The target is the FlgN protein of an unclassified Lachnospiraceae bacterium.

Target sequence: MEGSHEVSNHGEGELVMDERHYLDVLIKSLQQKREVLIKIIEKNVQQTTLLSQENVDMDTWERLVDEKGVLIDQLNFLDAGFEEVYERVHVILKEQKDLFREEVACMQKLISELTDLSVTIQSGEMRNRDLAERQFSKYRSKAKSLTQNNRAAKMYRSNMRGTGVLDPQFMDKKH

Starting nanobody, numbered sequentially along the chain: QVQLQESGGGLVQPGGSLRLSCAASGTDFIVLFMGWYRQAPGKERELVASIDFDGGSDYAESVEGRFTISRDNVKNTLYLQMNSLKPEDTAMYYCRDDDSDSWGQGTQVTVSS

Structure prediction before any mutation:
């Protein structure tokens, strides 16, 4: 994407219109990110419900992990696109804010909403980590009492060790 | 309507450290661009460090490597960690919200033996 000078060889009025278009792209990107974060919250809630059951359905757990992975990939795509456009116009937002008051206010509101959603996601992931640790402890205790066959413990250990999505450190890197 | 309140200034020996805070209130919304400025007696107010909402930051050459600007978007609070302080860092330090052109009241930093 070339700068506003290649799109417009006209006066200052047309440069402001080009910058407004870029700001609209930024705002749309923030709106799309909001929708993806809401979907991640929905997956976290489904995981909480699953982990609160006596017996965790591991097939459903794995599908939720995979679905969250897709949503996280969408966030990375949106963040990269936002950063590319933002680099072109952030000075305008800072130094010519009087011309773009409505866009600045819209961005302030959206970014505040994204911040709140991110806190909600972090809280949900911490709760799910704690619940998963309790369920993992139950697998160990159950496997010990069975003594002859610890297939459940083996399956659970393989799944927990083999996926980075269950590691809270990867979740923190996304936000 | 945004109100800014600085804190954390004081008297410190050369080589010491201080952490300044600036709480933004009067809005439920994030401030996109914030900065720390300072003004020594008889001098013009100068930019020390600036930061945008996603953590992108810039520093005056005289403080780079010694000062660190940061922010907490949940608390809408701006910080300045000042290490290896020198007598020439002595100034009134001001927080600014670039979105609304609001300034805080300032907090005095004095570096002397």
């Amino acid at each position: 994407m070339e700068g506003s000078h290649e799109v417009s060889n006209h006066g200052e009025g047309e440069l402001v219109m080009d910058e407004r278009h870029y700001l609209d792209v930024l705002i749309k990107s923030l709106q799309q990110k909001r929708e993806v974060l809401i979907k991640i919250i929905e997956k976290n809630v489904q995981q909480t419900t699953l982990l609160s059951q006596e017996n965790v359905d591991m097939d459903t757990w794995e599908r939720l992990v995979d679905e969250k992975g897709v949503l996280i990939d969408q966030l990375n795509f949106l963040d990269a696109g936002f950063e590319e456009v933002y680099e072109r116009v952030h000075v305008i937002l800072k130094e010519q804010k009087d011309l773009f008051r409505e866009e600045v206010a819209c961005m302030q509101k959206l970014i505040s909403e994204l911040t709140d959603l991110s806190v909600t996601i972090q809280s949900g992931e911490m709760r799910n980590r704690d619940l998963a640790e309790r369920q993992f402890s139950k697998y160990r205790s159950k496997a010990k009492s069975l003594t002859q066959n610890n297939r459940a413990a083996k399956m659970y250990r393989s799944n927990m060790r083999g996926t980075g999505v269950l590691d809270p450190q990867f979740m923190d890197k996304k936000h | 309507q945004v109100q800014l309140q600085e804190s954390g200034g004081g008297l410190v020996q050369p080589g010491g450290s201080l952490r300044l805070s600036c709480a933004a209130s009067g809005t439920d919304f994030i401030v996109l661009f914030m900065g720390w400025y300072r003004q020594a007696p008889g001098k013009e107010r100068e930019l020390v460090a600036s930061i945008d909402f996603d953590g992108g930051s810039d520093y005056a050459e005289s403080v780079e490597g010694r000062f660190t600007i940061s922010r907490d978007n949940v608390k809408n609070t701006l910080y300045l960690q000042m290490n290896s302080l020198k007598p020439e860092d002595t100034a009134m330090y001001y927080c600014r919200d670039d979105d609304s052109d609001s300034w805080g009241q300032g907090t005095q930093v004095t570096v002397s033996s």

All structures and binding outcomes are predicted from computed models of the complex, not measured.

The first mutant carries I30L in the binder's CDR1, where I30 rests against target Q108 and I111 and hydrogen-bonds through its backbone to target S112. The calculation strongly disfavors the change. No reliable binding mode emerges, which suggests that the site is sensitive to shape: leucine matches isoleucine in size but branches farther from the backbone.

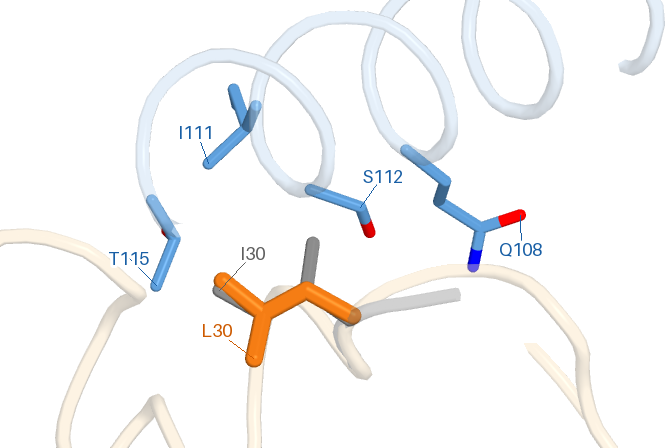
I30L overlaid on the earlier pose, with the old side chain gray, the new one orange, and target Q108, I111, S112 and T115 blue. Dashes in these pictures mark polar contacts in a single prediction; only those that persist from model to model count as bonds in the text.

D98S alters a CDR3 aspartate that forms a salt bridge with target K94 and a backbone hydrogen bond to target K97. This mutant is heavily disfavored against the reference, which remains the starting design. Its placement is uncertain, possibly because serine offers no negative charge to these lysines.

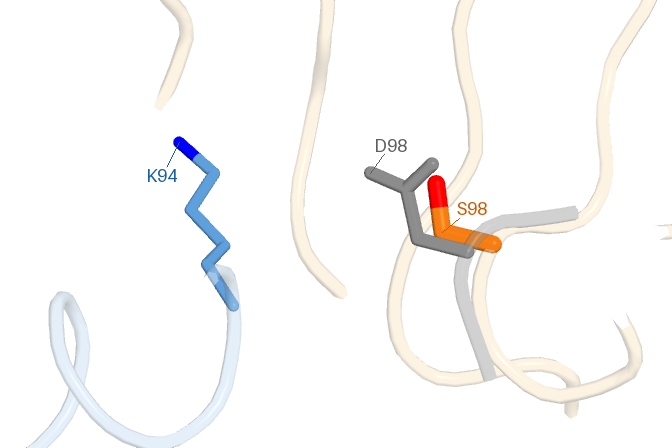
D98S beside target K94.

In CDR2, F53N replaces a ring that sits against target F82, Y86 and I111. It is disfavored by a wide margin, and the model finds no convincing pose. A small polar amide is probably a poor partner for this aromatic and aliphatic patch.

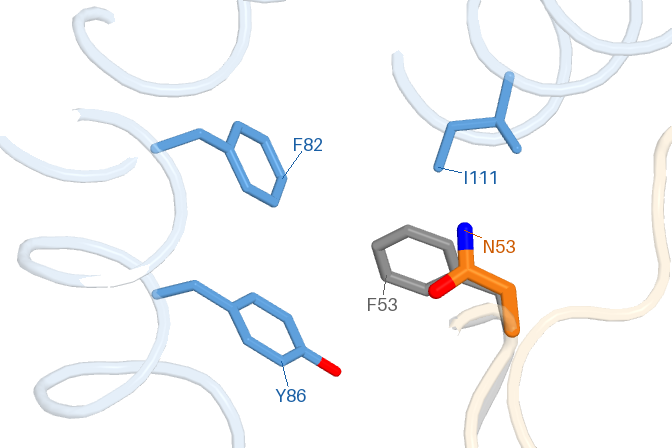
F53N overlaid on the earlier pose, with target F82, Y86 and I111.

F53S substitutes serine for the same ring. The calculation strongly disfavors it too, again without a dependable pose. Together, the two results suggest that this position needs nonpolar bulk.

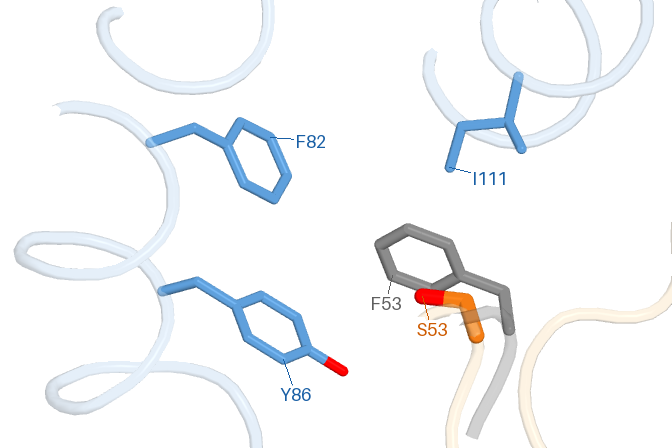
F53S overlaid on the earlier pose, with target F82, Y86 and I111.

F29N changes a CDR1 phenylalanine lying against target Q108 and K109. The mutant is favored and becomes the reference. N29 keeps both neighbors, and its amide plausibly suits these polar side chains better than a hydrophobic ring does. The salt bridge from binder D98 to target K94 is lost in this model, so that bridge alone may not explain the D98S result.

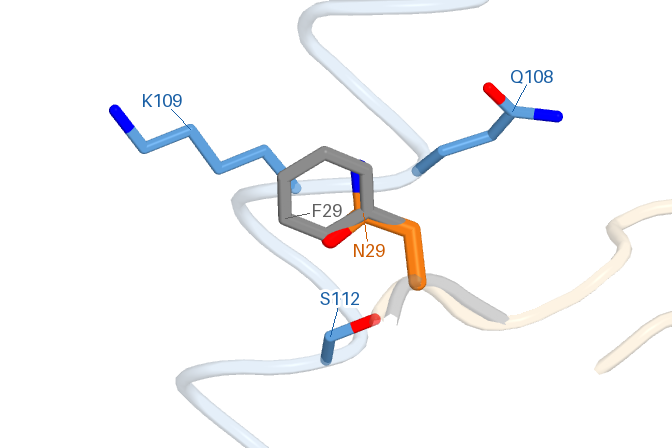
F29N with target Q108, K109 and S112.

On the F29N background, D99F replaces a CDR3 aspartate that hydrogen-bonds to target Q108. The calculation disfavors it. F99 lies against target K97, R101 and V104, while the backbone of binder L32 gains a hydrogen bond to target Q108 and binder D54 comes near the like-charged target E87. The added packing apparently does not make up for the lost aspartate and the possible repulsion.

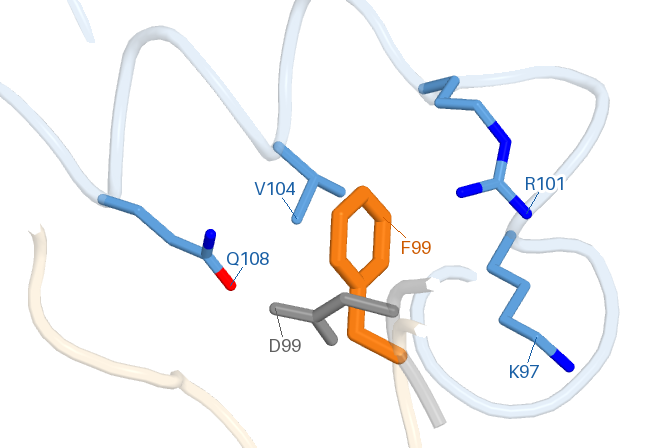
D99F with target K97, R101, V104 and Q108.

D28L affects a CDR1 residue that only grazes target S112. The mutation is strongly disfavored, leaving no well-defined complex. So slight a contact does not explain the result, although the aspartate might help to shape the loop.

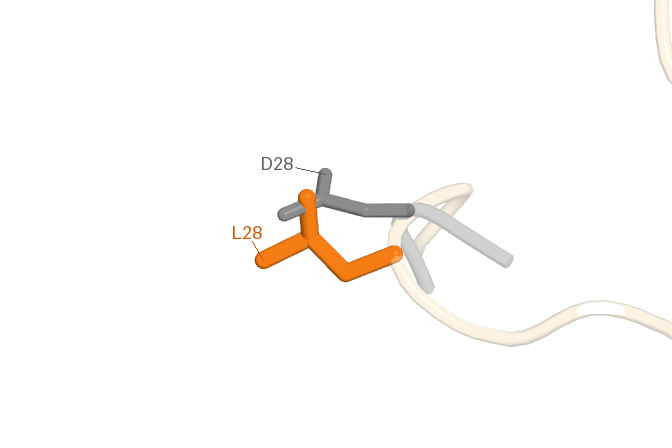
D28L overlaid on the earlier pose, with no target residue near enough to draw.

I30T returns to the isoleucine that touches target Q108, I111 and S112. The calculation favors this mutant, and the reference now carries F29N/I30T. T30 packs against target I111 and S112, hydrogen-bonds to the backbone of S112, and makes a backbone-to-backbone hydrogen bond with target Q108. Binder F53 also reaches target M107. Unlike leucine, threonine retains isoleucine's branch at the beta carbon, so it probably preserves the fit while adding a hydroxyl.

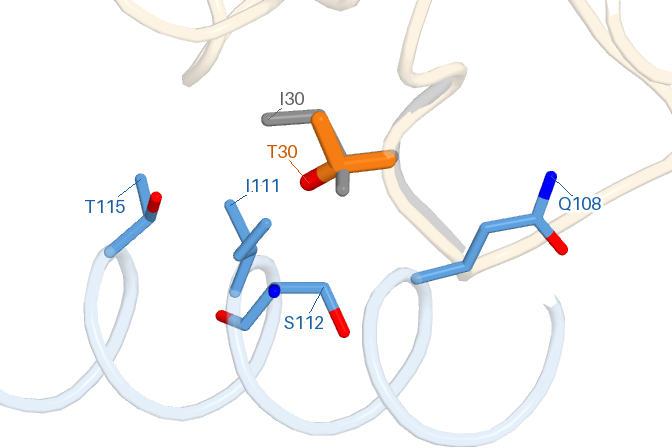
I30T with target Q108, I111, S112 and T115.

F33M exchanges the CDR1 ring that contacts target L93 and K94 for a flexible chain. It is heavily disfavored. M33 keeps these neighbors and adds target H90, but the binder shifts, and its D58 forms a salt bridge with target K94. The rigid ring may hold an orientation that matters more than the new contacts.

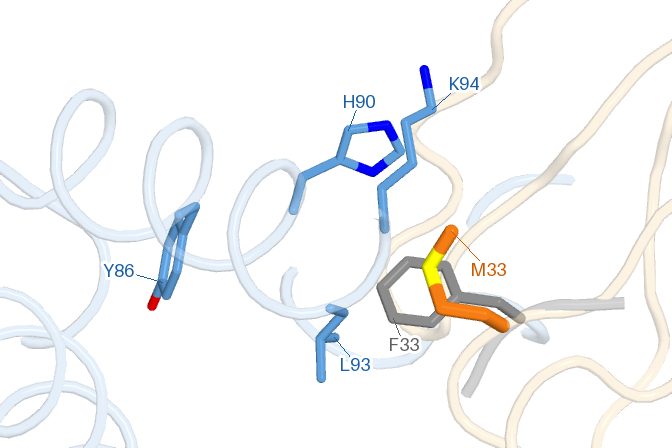
F33M with target Y86, H90, L93 and K94.

N29S shortens the binder side chain that meets target Q108 and K109. The calculation disfavors it by a large margin. S29 retains only Q108, and binder F53 loses target M107. Polarity alone thus seems insufficient, and asparagine may combine it with enough reach to meet K109.

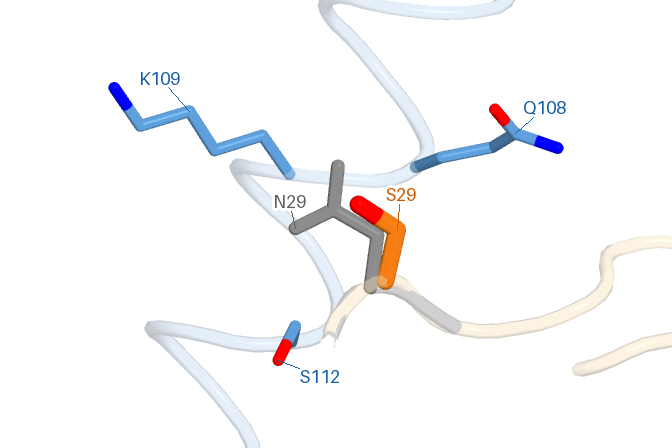
N29S with target Q108, K109 and S112.

D54Y replaces a CDR2 aspartate that has only marginal contact with target K173. The calculation is essentially indifferent, and the reference keeps D54. Y54 lies against target F82, E83 and Y86, so extra packing here does not by itself appear to improve predicted binding.

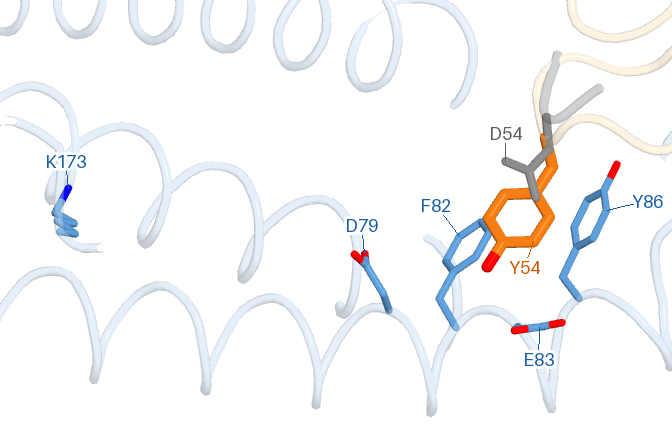
D54Y with target D79, F82, E83, Y86 and K173.

L32V trims a CDR1 leucine nestled against target V104, M107 and Q108. The mutant is strongly disfavored and cannot be placed with confidence. Valine is probably too short to fill this largely nonpolar site.

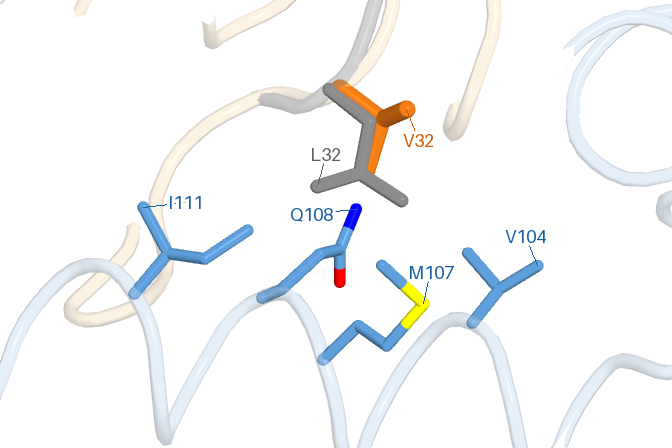
L32V overlaid on the earlier pose, with target V104, M107, Q108 and I111.

L32Y presents a larger side chain to the same target residues. It is also heavily disfavored, with no reliable pose. Tyrosine may be too bulky or too polar, and the pair of results points to a site that suits leucine's size and shape.

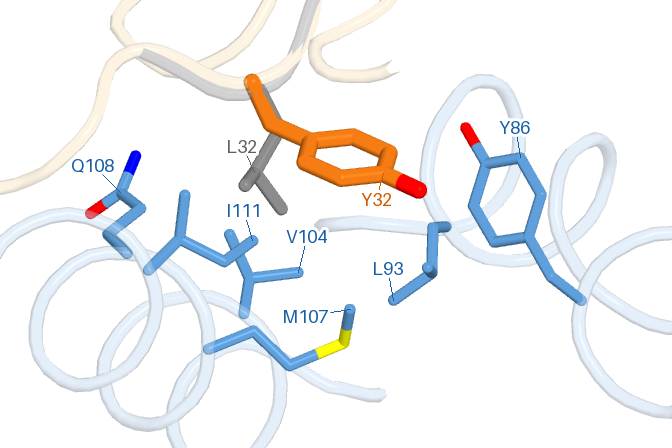
L32Y overlaid on the earlier pose, with target Y86, L93, V104, M107, Q108 and I111.

D54G removes the binder side chain that brushes target K173. The calculation strongly disfavors the mutation. G54 makes no stable contact and the pose moves: binder F33 loses target K94, and binder F53 leaves target F82 and meets target L26. Glycine may loosen CDR2 enough to unseat the neighboring ring.

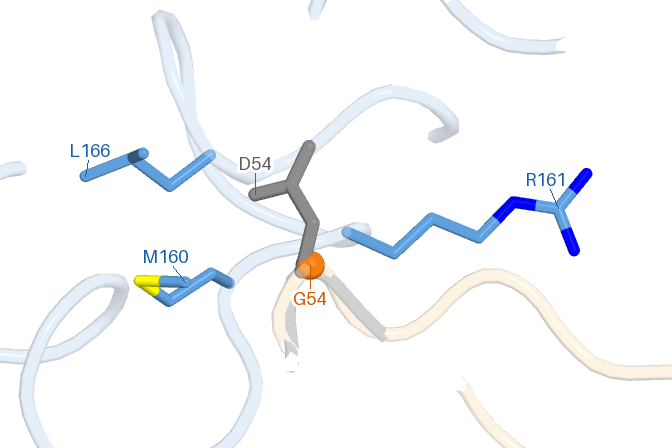
D54G with the earlier binder overlaid on the new pose, near target M160, R161 and L166.

D54R reverses the charge of the same lightly engaged aspartate. This mutant is favored and becomes the reference. R54 packs against target F82 and Y86 and forms a salt bridge with target E83, although binder F53 no longer touches target M107. Tyrosine reaches the same residues without a clear benefit, so the complementary charge is the likely advantage.

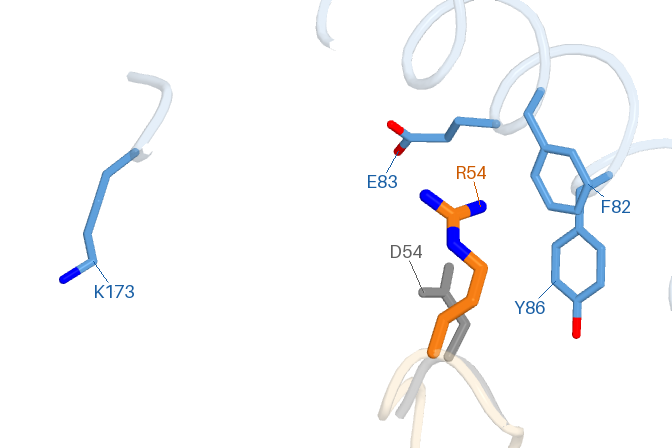
D54R with target F82, E83, Y86 and K173.

The best design overall is F29N/I30T/D54R. The calculation strongly favors it over the starting nanobody, and its interface is predicted with confidence.

Final sequence: QVQLQESGGGLVQPGGSLRLSCAASGTDNTVLFMGWYRQAPGKERELVASIDFRGGSDYAESVEGRFTISRDNVKNTLYLQMNSLKPEDTAMYYCRDDDSDSWGQGTQVTVSS

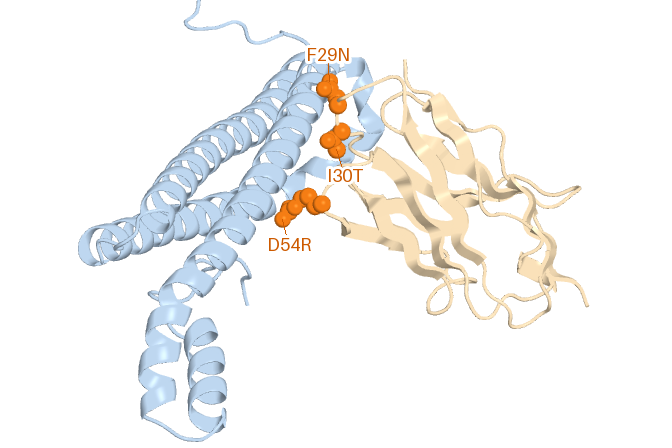
The final complex, with the target pale blue, the binder pale orange, and the F29N/I30T/D54R side chains as orange spheres.

Against this helical face of FlgN, the predictions favor a closely fitted hydrophobic center. Binder F53 covers target F82, Y86 and I111, binder F33 meets target Y86, L93 and K94, and binder L32 sits against target M107 and Q108. Among the residues tried, aromatic rings are preferred at 33 and 53, and leucine at 32.

Around that center, the predictions favor matched polar groups: an amide at binder position 29 beside target Q108 and K109, and a beta-branched, hydroxyl-bearing residue at 30 near target S112. Binder D52 (never varied) and D99 hydrogen-bond to target Y86 and Q108, respectively. A long positive side chain at 54 pairs with target E83, while binder D98 and D101 (also never varied) form salt bridges with target K94 and K97 in the final model.

The calculation argues against small polar residues at binder position 53, methionine at 33, valine or tyrosine at 32, leucine at 30, serine at 29 and glycine at 54. It also favors keeping the aspartates at 28, 98 and 99, even though D28 hardly meets the target.